The starting design was a 123-residue nanobody (VHH) against the putative damage-inducible protein DinB from Falsibacillus. The effects described here come from structure prediction, as do the structures, and may not reflect real binding.

Target sequence: MNKEELERIRQKLLDSFITLNKGDINTKPGHEKWSISQVVLHVAGAETRFMHAAFQGLKENKKTNPADVDLSVFDDPSKKLKAPIEPPEEWKGKDELVEVLKNSREMTFEFLDKYKESDLSGISLNHHRFGEMPIWQIFELVGKHENRHIHQVEDIKKQLGL

Starting nanobody: QVQLQESGGGLVQPGGSLRLSCAASGDLLFMNAVGWYRQAPGHQRELVAVKSYAEPTKYTESVKGRFTISRDNARKMVYLQMNSLKPEDTAVYYCNAASGPKPPTSEEDYDYWGQGTQVTVSS

Computed backbone of the complex, before any changes:
Amino acid sequence: MNKEELERIRQKLLDSFITLNKGDINTKPGHEKWSISQVVLHVAGAETRFMHAAFQGLKENKKTNPADVDLSVFDDPSKKLKAPIEPPEEWKGKDELVEVLKNSREMTFEFLDKYKESDLSGISLNHHRFGEMPIWQIFELVGKHENRHIHQVEDIKKQLGL
Amino acid sequence: QVQLQESGGGLVQPGGSLRLSCAASGDLLFMNAVGWYRQAPGHQRELVAVKSYAEPTKYTESVKGRFTISRDNARKMVYLQMNSLKPEDTAVYYCNAASGPKPPTSEEDYDYWGQGTQVTVSS
Repeated sequence: MNKEELERIRQKLLDSFITLNKGDINTKPGHEKWSISQVVLHVAGAETRFMHAAFQGLKENKKTNPADVDLSVFDDPSKKLKAPIEPPEEWKGKDELVEVLKNSREMTFEFLDKYKESDLSGISLNHHRFGEMPIWQIFELVGKHENRHIHQVEDIKKQLGL
Repeated sequence: QVQLQESGGGLVQPGGSLRLSCAASGDLLFMNAVGWYRQAPGHQRELVAVKSYAEPTKYTESVKGRFTISRDNARKMVYLQMNSLKPEDTAVYYCNAASGPKPPTSEEDYDYWGQGTQVTVSS
């Protein structure tokens, strides 16, 4: 996963909601369901938490040479994956959502500008779901996680008749 | 451990502008949030602005549209551009940063604080 691939995925996410109005992006499709804005805030919050986990692994400098983990669970919509933190309930405008997505991505790209894969060779992080994994694999996690939530946004639009 | 040092304060006329700078001794990239607080004489320290990776930039209501927070991680700098200054903006301004994985929600969530820089807007 590189910057160009992450940008392509980000453009898909932006395209999924940018033409919708404030009411549509904040309307929940059901009582216990997230709105589009909550999904977008979760994407940004999760990216920040993934990058913080990568930074923590870098600080601890654990050279355990972990094998890559299988992230294909994100490609299967029938698998239920519970978020560790619920997104805020407050209504957000599109400009606010775009800003937060930009901010979380800036953190990721500054990390990629500062560290090469060779700088992180054999260093691990510990993920609450996947356990020990290579730090460099966090960027694949960022991309696959965002893609899964793009599908969720499109499902919400379908449920709301958008 | 990160040390923060503010500069750019001073005396200014109402309607004037100042740019506050905050130099960090260490890497800001992994600070989830950077911010500015201020303390006027006889008052508690209050939020001015917060820029975080996971939430929209926040400003206290009295400064919205007049103040702009920014960060430059490569130069290890945080800035506060202050325009249309009023006597009510007179205070010591503090730069801060939060290193935790969650956005800060209160003063206690910030791990690093500068010494403060005085801003005085004379009437």

Numbering runs sequentially along each chain rather than by an antibody scheme, and residues belong to the nanobody unless marked as the target's.

The nanobody sat on a mostly helical surface. In CDR1, Asp27 formed a salt bridge with target Lys114, Leu29 lay against target Met107 and Glu110, and Phe30 against target Phe55 and Phe111. In CDR2, Tyr53 contacted target Thr48, Asn103 and Met107 and made a backbone-to-backbone hydrogen bond with target Ser104. Pro56 rested on target Glu96, and Thr57 hydrogen-bonded to target Glu99. Framework Asn73 hydrogen-bonded to target Glu110. In CDR3, Ser99 made a backbone hydrogen bond to target His52, and Lys102 touched target Ile85.

Each variant was built on and compared with the best design so far, called the reference.

## Position 56

Alanine in place of Pro56 seemed, in the prediction, favorable to binding. Proline had rested on target Glu96, whereas alanine reached target Glu99 as well, and neighboring Glu55 gained a backbone hydrogen bond to target Asn103. Removing the proline ring may have let CDR2 settle closer. This variant became the reference.

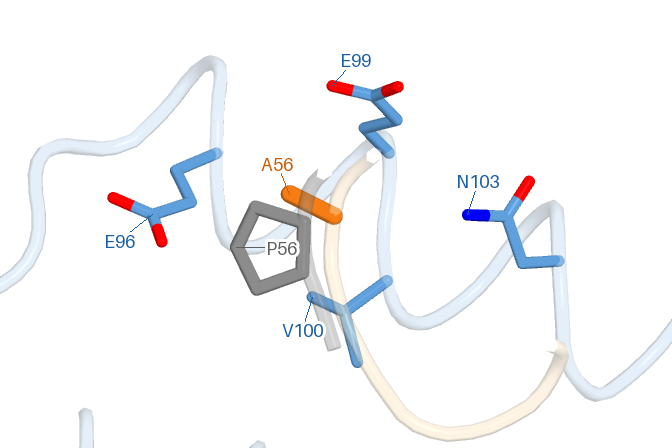
Alanine in place of Pro56 near target Glu96, Glu99 and Asn103, with the old side chain gray, the new one orange and target residues blue. Each close-up shows one of several predicted models, with close polar atoms joined by dashes; the discussion ignores those that don't recur across predictions.

## Position 101

Glycine in place of Pro101 was predicted to leave the nanobody about as able to bind. The CDR3 proline had lain against target His52, while glycine only grazed target Arg49 and His52. That packing apparently mattered little here. The reference kept proline.

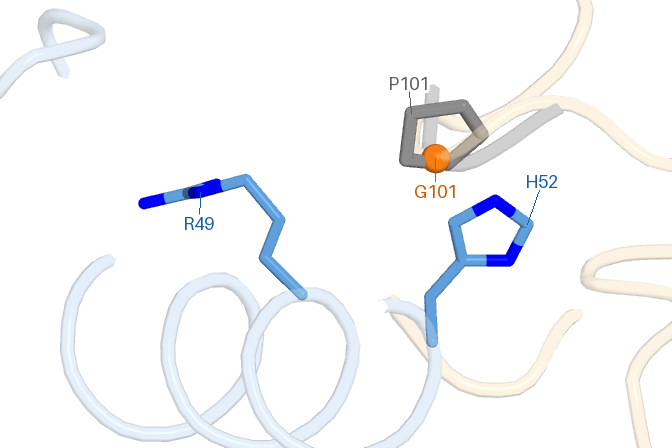
Glycine in place of Pro101, with target Arg49 and His52.

## Positions 52 and 54

With threonine in place of Ser52 and leucine in place of Ala54, the nanobody was expected to bind far worse. Ser52 had made a backbone hydrogen bond to target Asn103, and Ala54 had sat against target Thr48. The variant could not be placed reliably. Larger, branched side chains may have crowded CDR2, but neither substitution was tested alone.

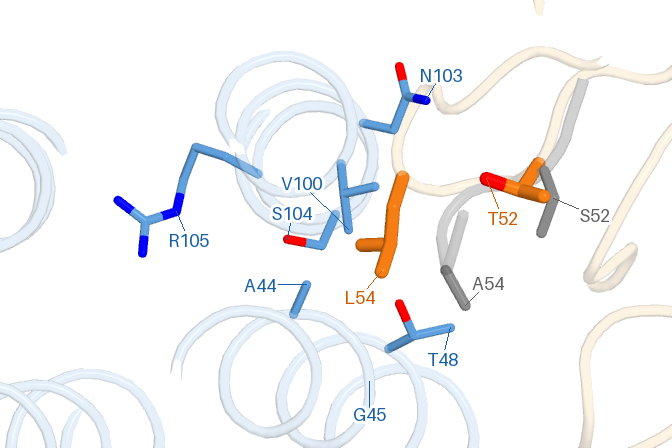
Threonine at 52 and leucine at 54, overlaid on the reference pose near target Thr48, Asn103 and Ser104.

## Positions 27 and 29

Given arginine in place of Asp27 and isoleucine in place of Leu29, the modelled nanobody fell far short of the reference. Asp27 had paired with target Lys114, and Leu29 had contacted target Phe55 and Glu110. No dependable binding position emerged. Losing the salt bridge is a plausible cause, though the reshaped side chain at 29 could share the blame.

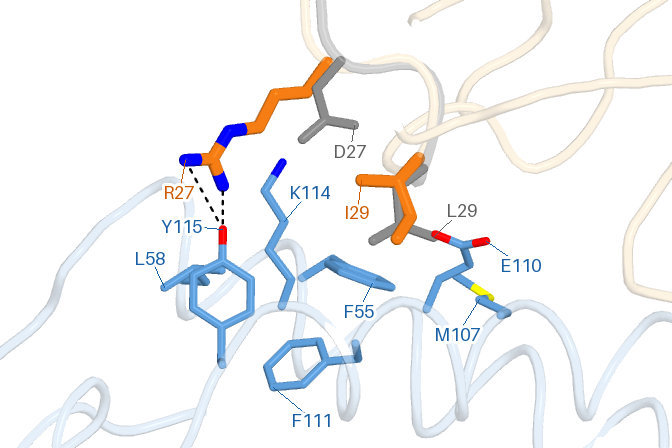
Arginine at 27 and isoleucine at 29, with target Phe55, Glu110 and Lys114.

## Positions 30, 54 and 55

With methionine in place of Phe30, valine in place of Ala54 and serine in place of Glu55, the computed interaction lost strength. Each new residue kept its predecessor's partner: target Phe55, Thr48 and Asn103, respectively. Asp27 gained contact with target Phe55, but Leu29 lost target Glu110 and Pro101 lost target His52. The fit may have shifted slightly, and the substitutions were dropped.

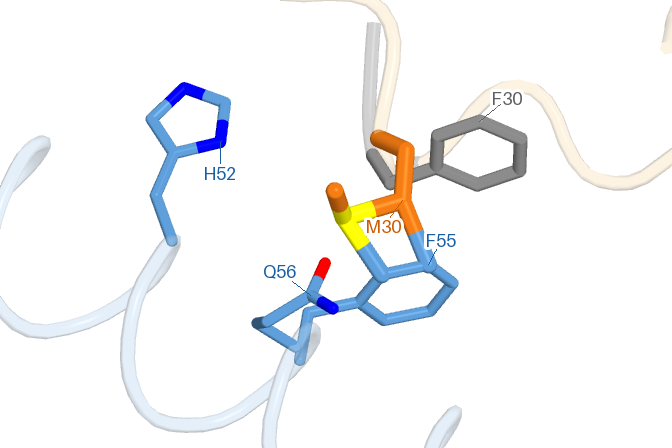
Methionine in place of Phe30, with target His52, Phe55 and Gln56.

## Positions 29, 53 and 100

Methionine in place of Leu29, valine in place of Tyr53 and histidine in place of Gly100 together appeared highly detrimental to predicted binding. The variant's position was too uncertain to read contacts from. Gly100 had only brushed target His52, but Leu29 and Tyr53 had both packed against the target. Valine may have been too short to cover target Met107 as tyrosine had.

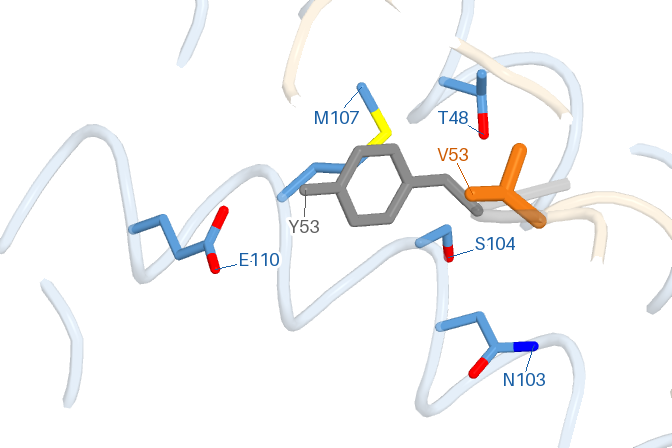
Valine in place of Tyr53, with target Thr48, Ser104 and Met107.

## Positions 53, 56 and 100

Isoleucine in place of Tyr53, tyrosine in place of Ala56 and arginine in place of Gly100 seemed very unfavorable to modelled binding. Again no reliable arrangement was found. The variant removed the ring beside target Met107 and added bulk both near target His52 and where alanine had fitted against target Glu96 and Glu99. Any of these could have been responsible.

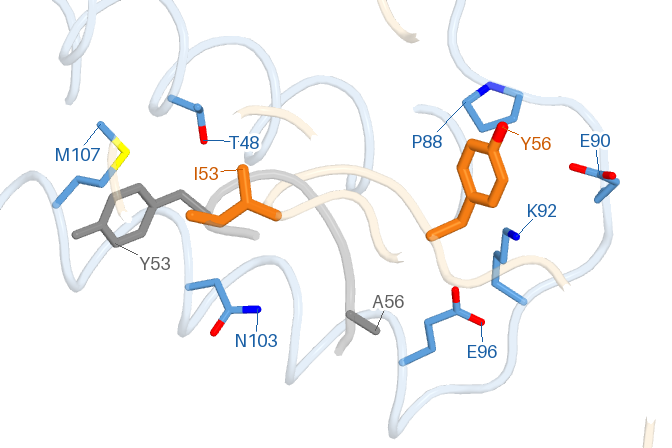
Isoleucine at 53 and tyrosine at 56, with target Thr48, Glu96, Asn103 and Met107.

## Positions 32, 51 and 57

Tyrosine in place of Asn32, serine in place of Lys51 and arginine in place of Thr57 were predicted to leave the nanobody less able to bind. Tyr32 firmed up a faint contact with target Thr48, while Ser51 lost lysine's slight touch on target Asn103 and Glu106. Arg57 replaced threonine's hydrogen bonds to target Glu99 with a salt bridge, and Ala56 slipped off that glutamate. The shorter threonine may have held the loop closer. The reference stood.

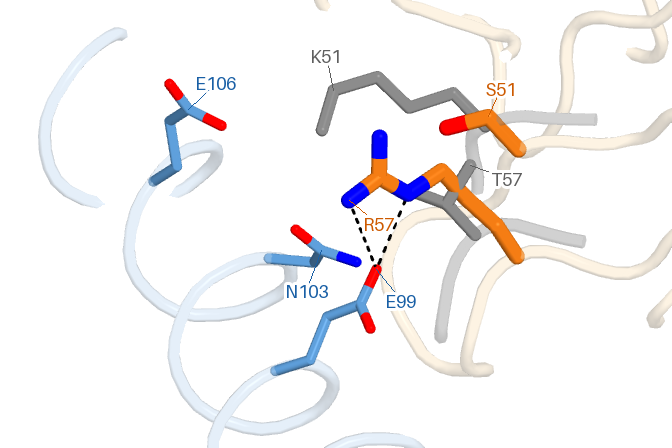
Serine at 51 and arginine at 57, with target Glu99, Asn103 and Glu106.

## Positions 27, 52 and 99

With serine in place of Asp27 and asparagine in place of both Ser52 and Ser99, the nanobody was expected to bind much worse. The original residues had supplied the salt bridge to target Lys114 and backbone hydrogen bonds to target Asn103 and His52. The variant had no trustworthy placement, so which of these mattered was unclear.

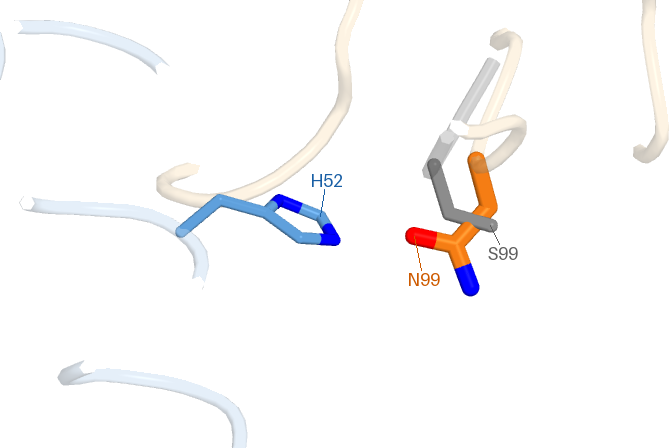
Asparagine in place of Ser99, overlaid on the reference pose beside target His52.

## Position 51

With tyrosine in place of Lys51, the modelled nanobody roughly matched the reference. Lysine had scarcely reached target Asn103 and Glu106, whereas tyrosine lay against the former and hydrogen-bonded to the latter. The added contacts brought no evident benefit, and lysine stayed.

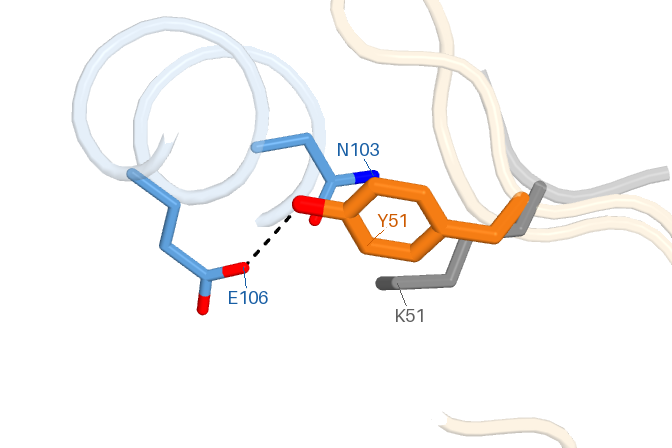
Tyrosine in place of Lys51, with target Asn103 and Glu106.

## Positions 53, 99 and 100

With isoleucine in place of Tyr53, histidine in place of Ser99 and asparagine in place of Gly100, the predicted interaction weakened sharply. The complex could not be modelled with confidence. Both CDR3 substitutions added bulk near target His52, and the ring on target Met107 was again missing. Replacing Tyr53 was becoming a common thread, though always alongside other changes.

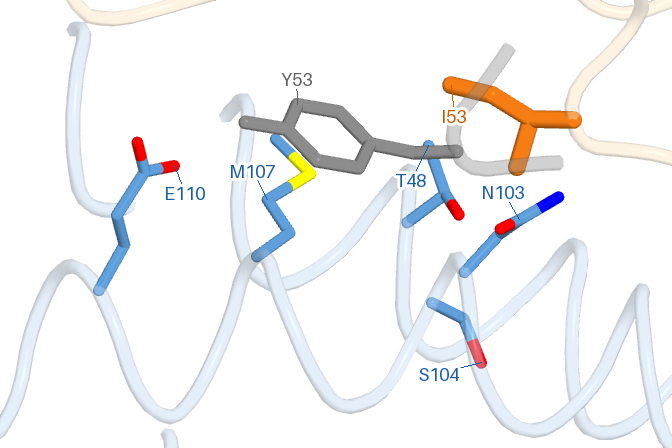
Isoleucine in place of Tyr53, with target Thr48, Ser104 and Met107.

## Position 99

Asparagine in place of Ser99, on its own, appeared inconsequential for predicted binding. Serine's backbone hydrogen bond to target His52 disappeared, and asparagine found no lasting partner. The bond therefore seemed dispensable. The reference was unchanged.

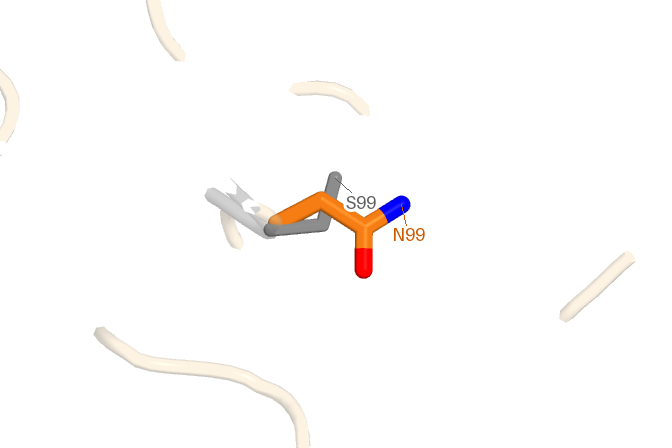
Asparagine in place of Ser99, with no target residue close enough to be drawn.

## Position 52

Asparagine in place of Ser52 seemed to make little difference to computed binding and was not kept. The backbone hydrogen bond to target Asn103 faded to a glancing contact. Since each asparagine was tolerated alone, the earlier setback at 27, 52 and 99 probably came from losing Asp27 or from the combination.

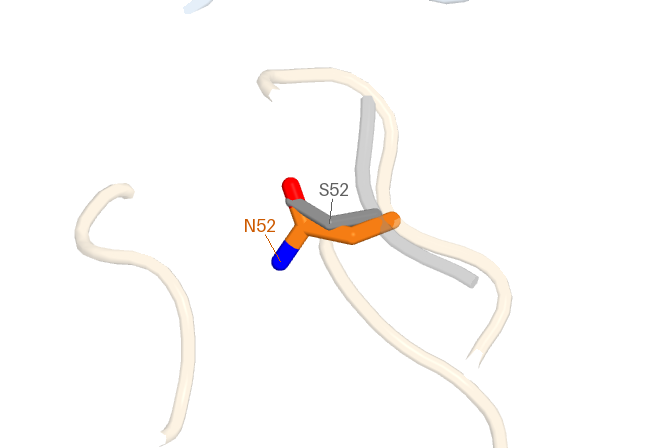
Asparagine in place of Ser52, with no target residue near enough to show.

## Positions 29 and 53

Asparagine in place of Leu29 and leucine in place of Tyr53 were predicted to leave the nanobody far less able to bind. No credible placement was obtained. A polar amide would be a poor partner for target Phe55, and leucine lacks the flat ring that had covered target Met107, so either change may have hurt.

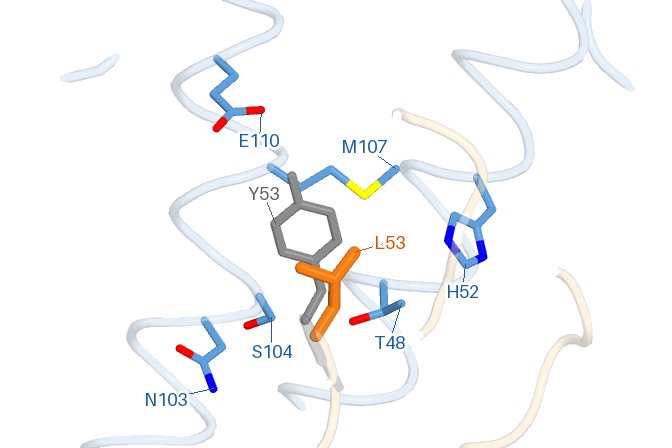
Leucine in place of Tyr53, with target Thr48, Ser104 and Met107.

## Positions 53 and 55

With arginine in place of Tyr53 and leucine in place of Glu55, the nanobody was expected to bind far worse. Arg53 kept the contacts with target Ser104 and Met107, and added packing on target Thr48, a hydrogen bond to the target Asn103 backbone and a salt bridge with target Glu110. Leu55 lost the backbone bond to target Asn103, only skimming it and target Pro88 and Val100. Phe30 gained target Phe111, while Leu29 lost target Phe55. These contacts did not readily explain so large a drop.

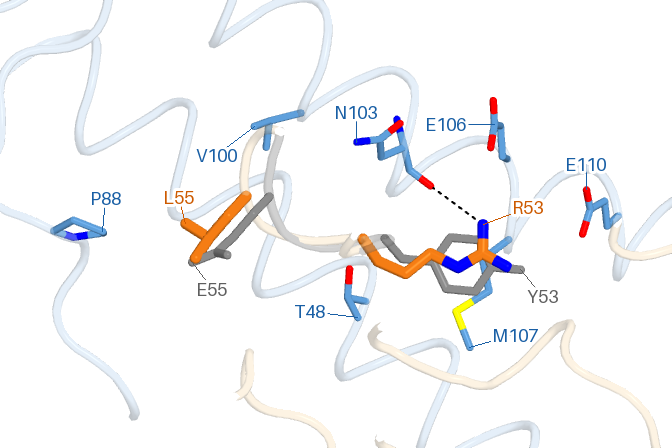
Arginine at 53 and leucine at 55, with target Pro88, Asn103, Met107 and Glu110.

## Positions 32, 52 and 99

Given aspartate in place of Asn32, threonine in place of Ser52 and glycine in place of Ser99, the modelled nanobody badly underperformed the reference. Asp32 traded a faint touch on target Thr48 for a hydrogen bond to target His52. Both serines' backbone bonds vanished, though each had been dispensable alone. Their joint loss, the branched threonine or a partly buried charge at 32 might have been the cause.

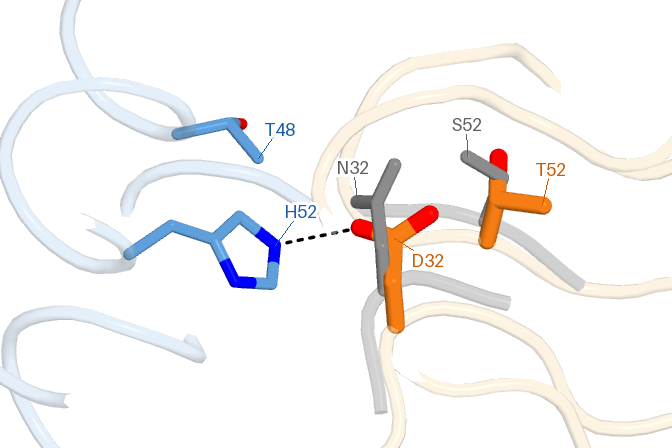
Aspartate at 32 and threonine at 52, with target Thr48 and His52.

## Positions 32, 99 and 102

With phenylalanine in place of Asn32, threonine in place of Ser99 and glutamate in place of Lys102, the predicted interaction gained strength. Where asparagine had barely reached target Thr48, Phe32 nestled among target Thr48, Met51, His52, Phe55 and Met107. Thr99 kept the backbone bond to target His52. Lys102 had only brushed target Ile85, but Glu102 lay against it and formed a salt bridge with target Arg49. Pro101 gained target Thr48 and Arg49, while Ser52 lost its bond to target Asn103 and Asn73 its packing on target Glu110.

Filling a largely nonpolar hollow and complementing the arginine's charge could both have helped, though neither was isolated. Tyrosine at 32 had contacted only target Thr48, perhaps because of its hydroxyl or its companion substitutions. This variant became the reference.

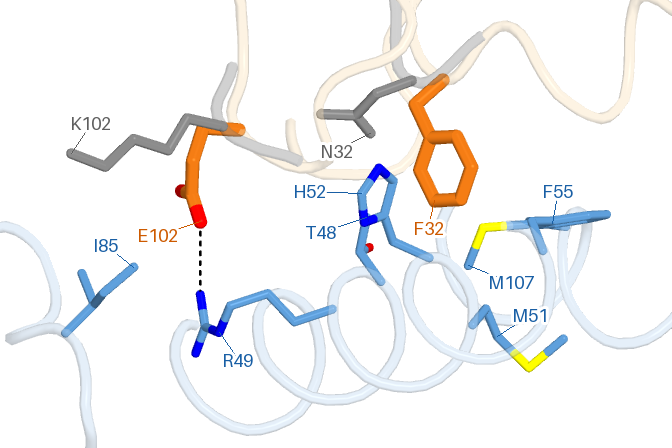
Phenylalanine at 32 and glutamate at 102, with target Arg49, Met51, His52, Phe55 and Met107.

## Positions 55 and 100

Arginine in place of Glu55 and aspartate in place of Gly100 together appeared beneficial to computed binding. Arg55 kept the backbone bond to target Asn103 and reached target Pro88. Asp100 made no stable contact where glycine had grazed target His52, and Thr99 lost its bond to that histidine. Arginine's reach, or its charge near an acidic stretch of the target, may have helped, but the substitutions were not separated. Both were kept.

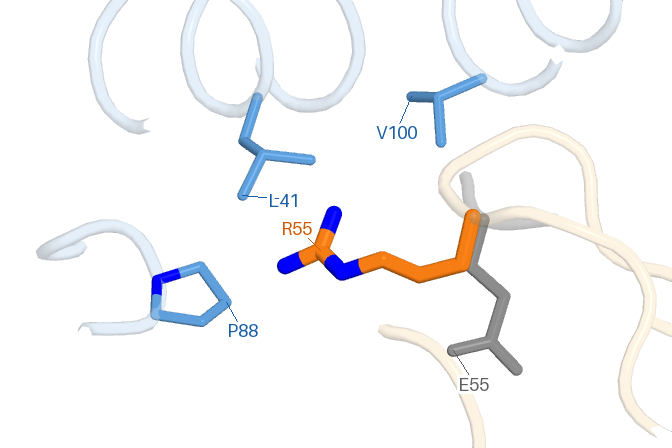
Arginine in place of Glu55, with target Leu41, Pro88 and Val100.

## The resulting design

That variant was the best overall, with a confidently modelled interface and far better predicted binding than the start. It carried Phe32, Arg55, Ala56, Thr99, Asp100 and Glu102.

Final nanobody: QVQLQESGGGLVQPGGSLRLSCAASGDLLFMFAVGWYRQAPGHQRELVAVKSYARATKYTESVKGRFTISRDNARKMVYLQMNSLKPEDTAVYYCNAATDPEPPTSEEDYDYWGQGTQVTVSS

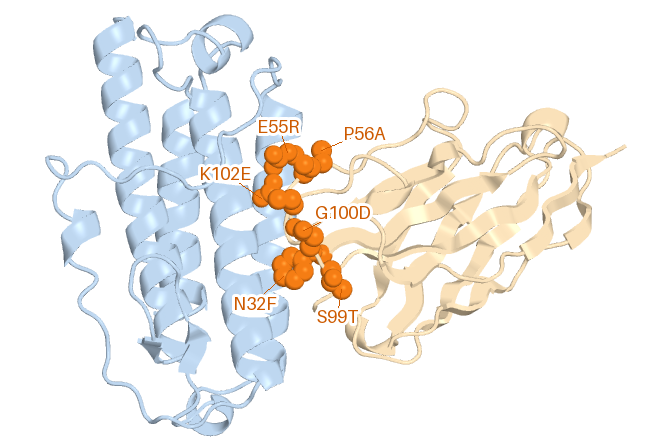
The final complex, with the target pale blue, the nanobody pale orange and side chains that differ from the start as orange spheres.

## What the target wants

The predictions favored a hydrophobic center, with Leu29, Phe30, Phe32 and Tyr53 covering the patch around target Phe55 and Met107. They favored small residues at 54 and 56, threonine at 57 against target Glu99, and a residue at 55 that kept its backbone bond to target Asn103, with arginine also reaching target Pro88. At the edges, they favored acidic side chains at 27 and 102, opposite target Lys114 and Arg49. Only alanine at 56 was shown to help by itself.

The predictions argued against replacing Asp27, Leu29 or Tyr53, or enlarging Ala54, although all of that evidence came from combined substitutions. Positions 51, 52, 99 and 101 each tolerated the single change tried there. Extra hydrogen bonds or salt bridges did not by themselves ensure better predicted binding.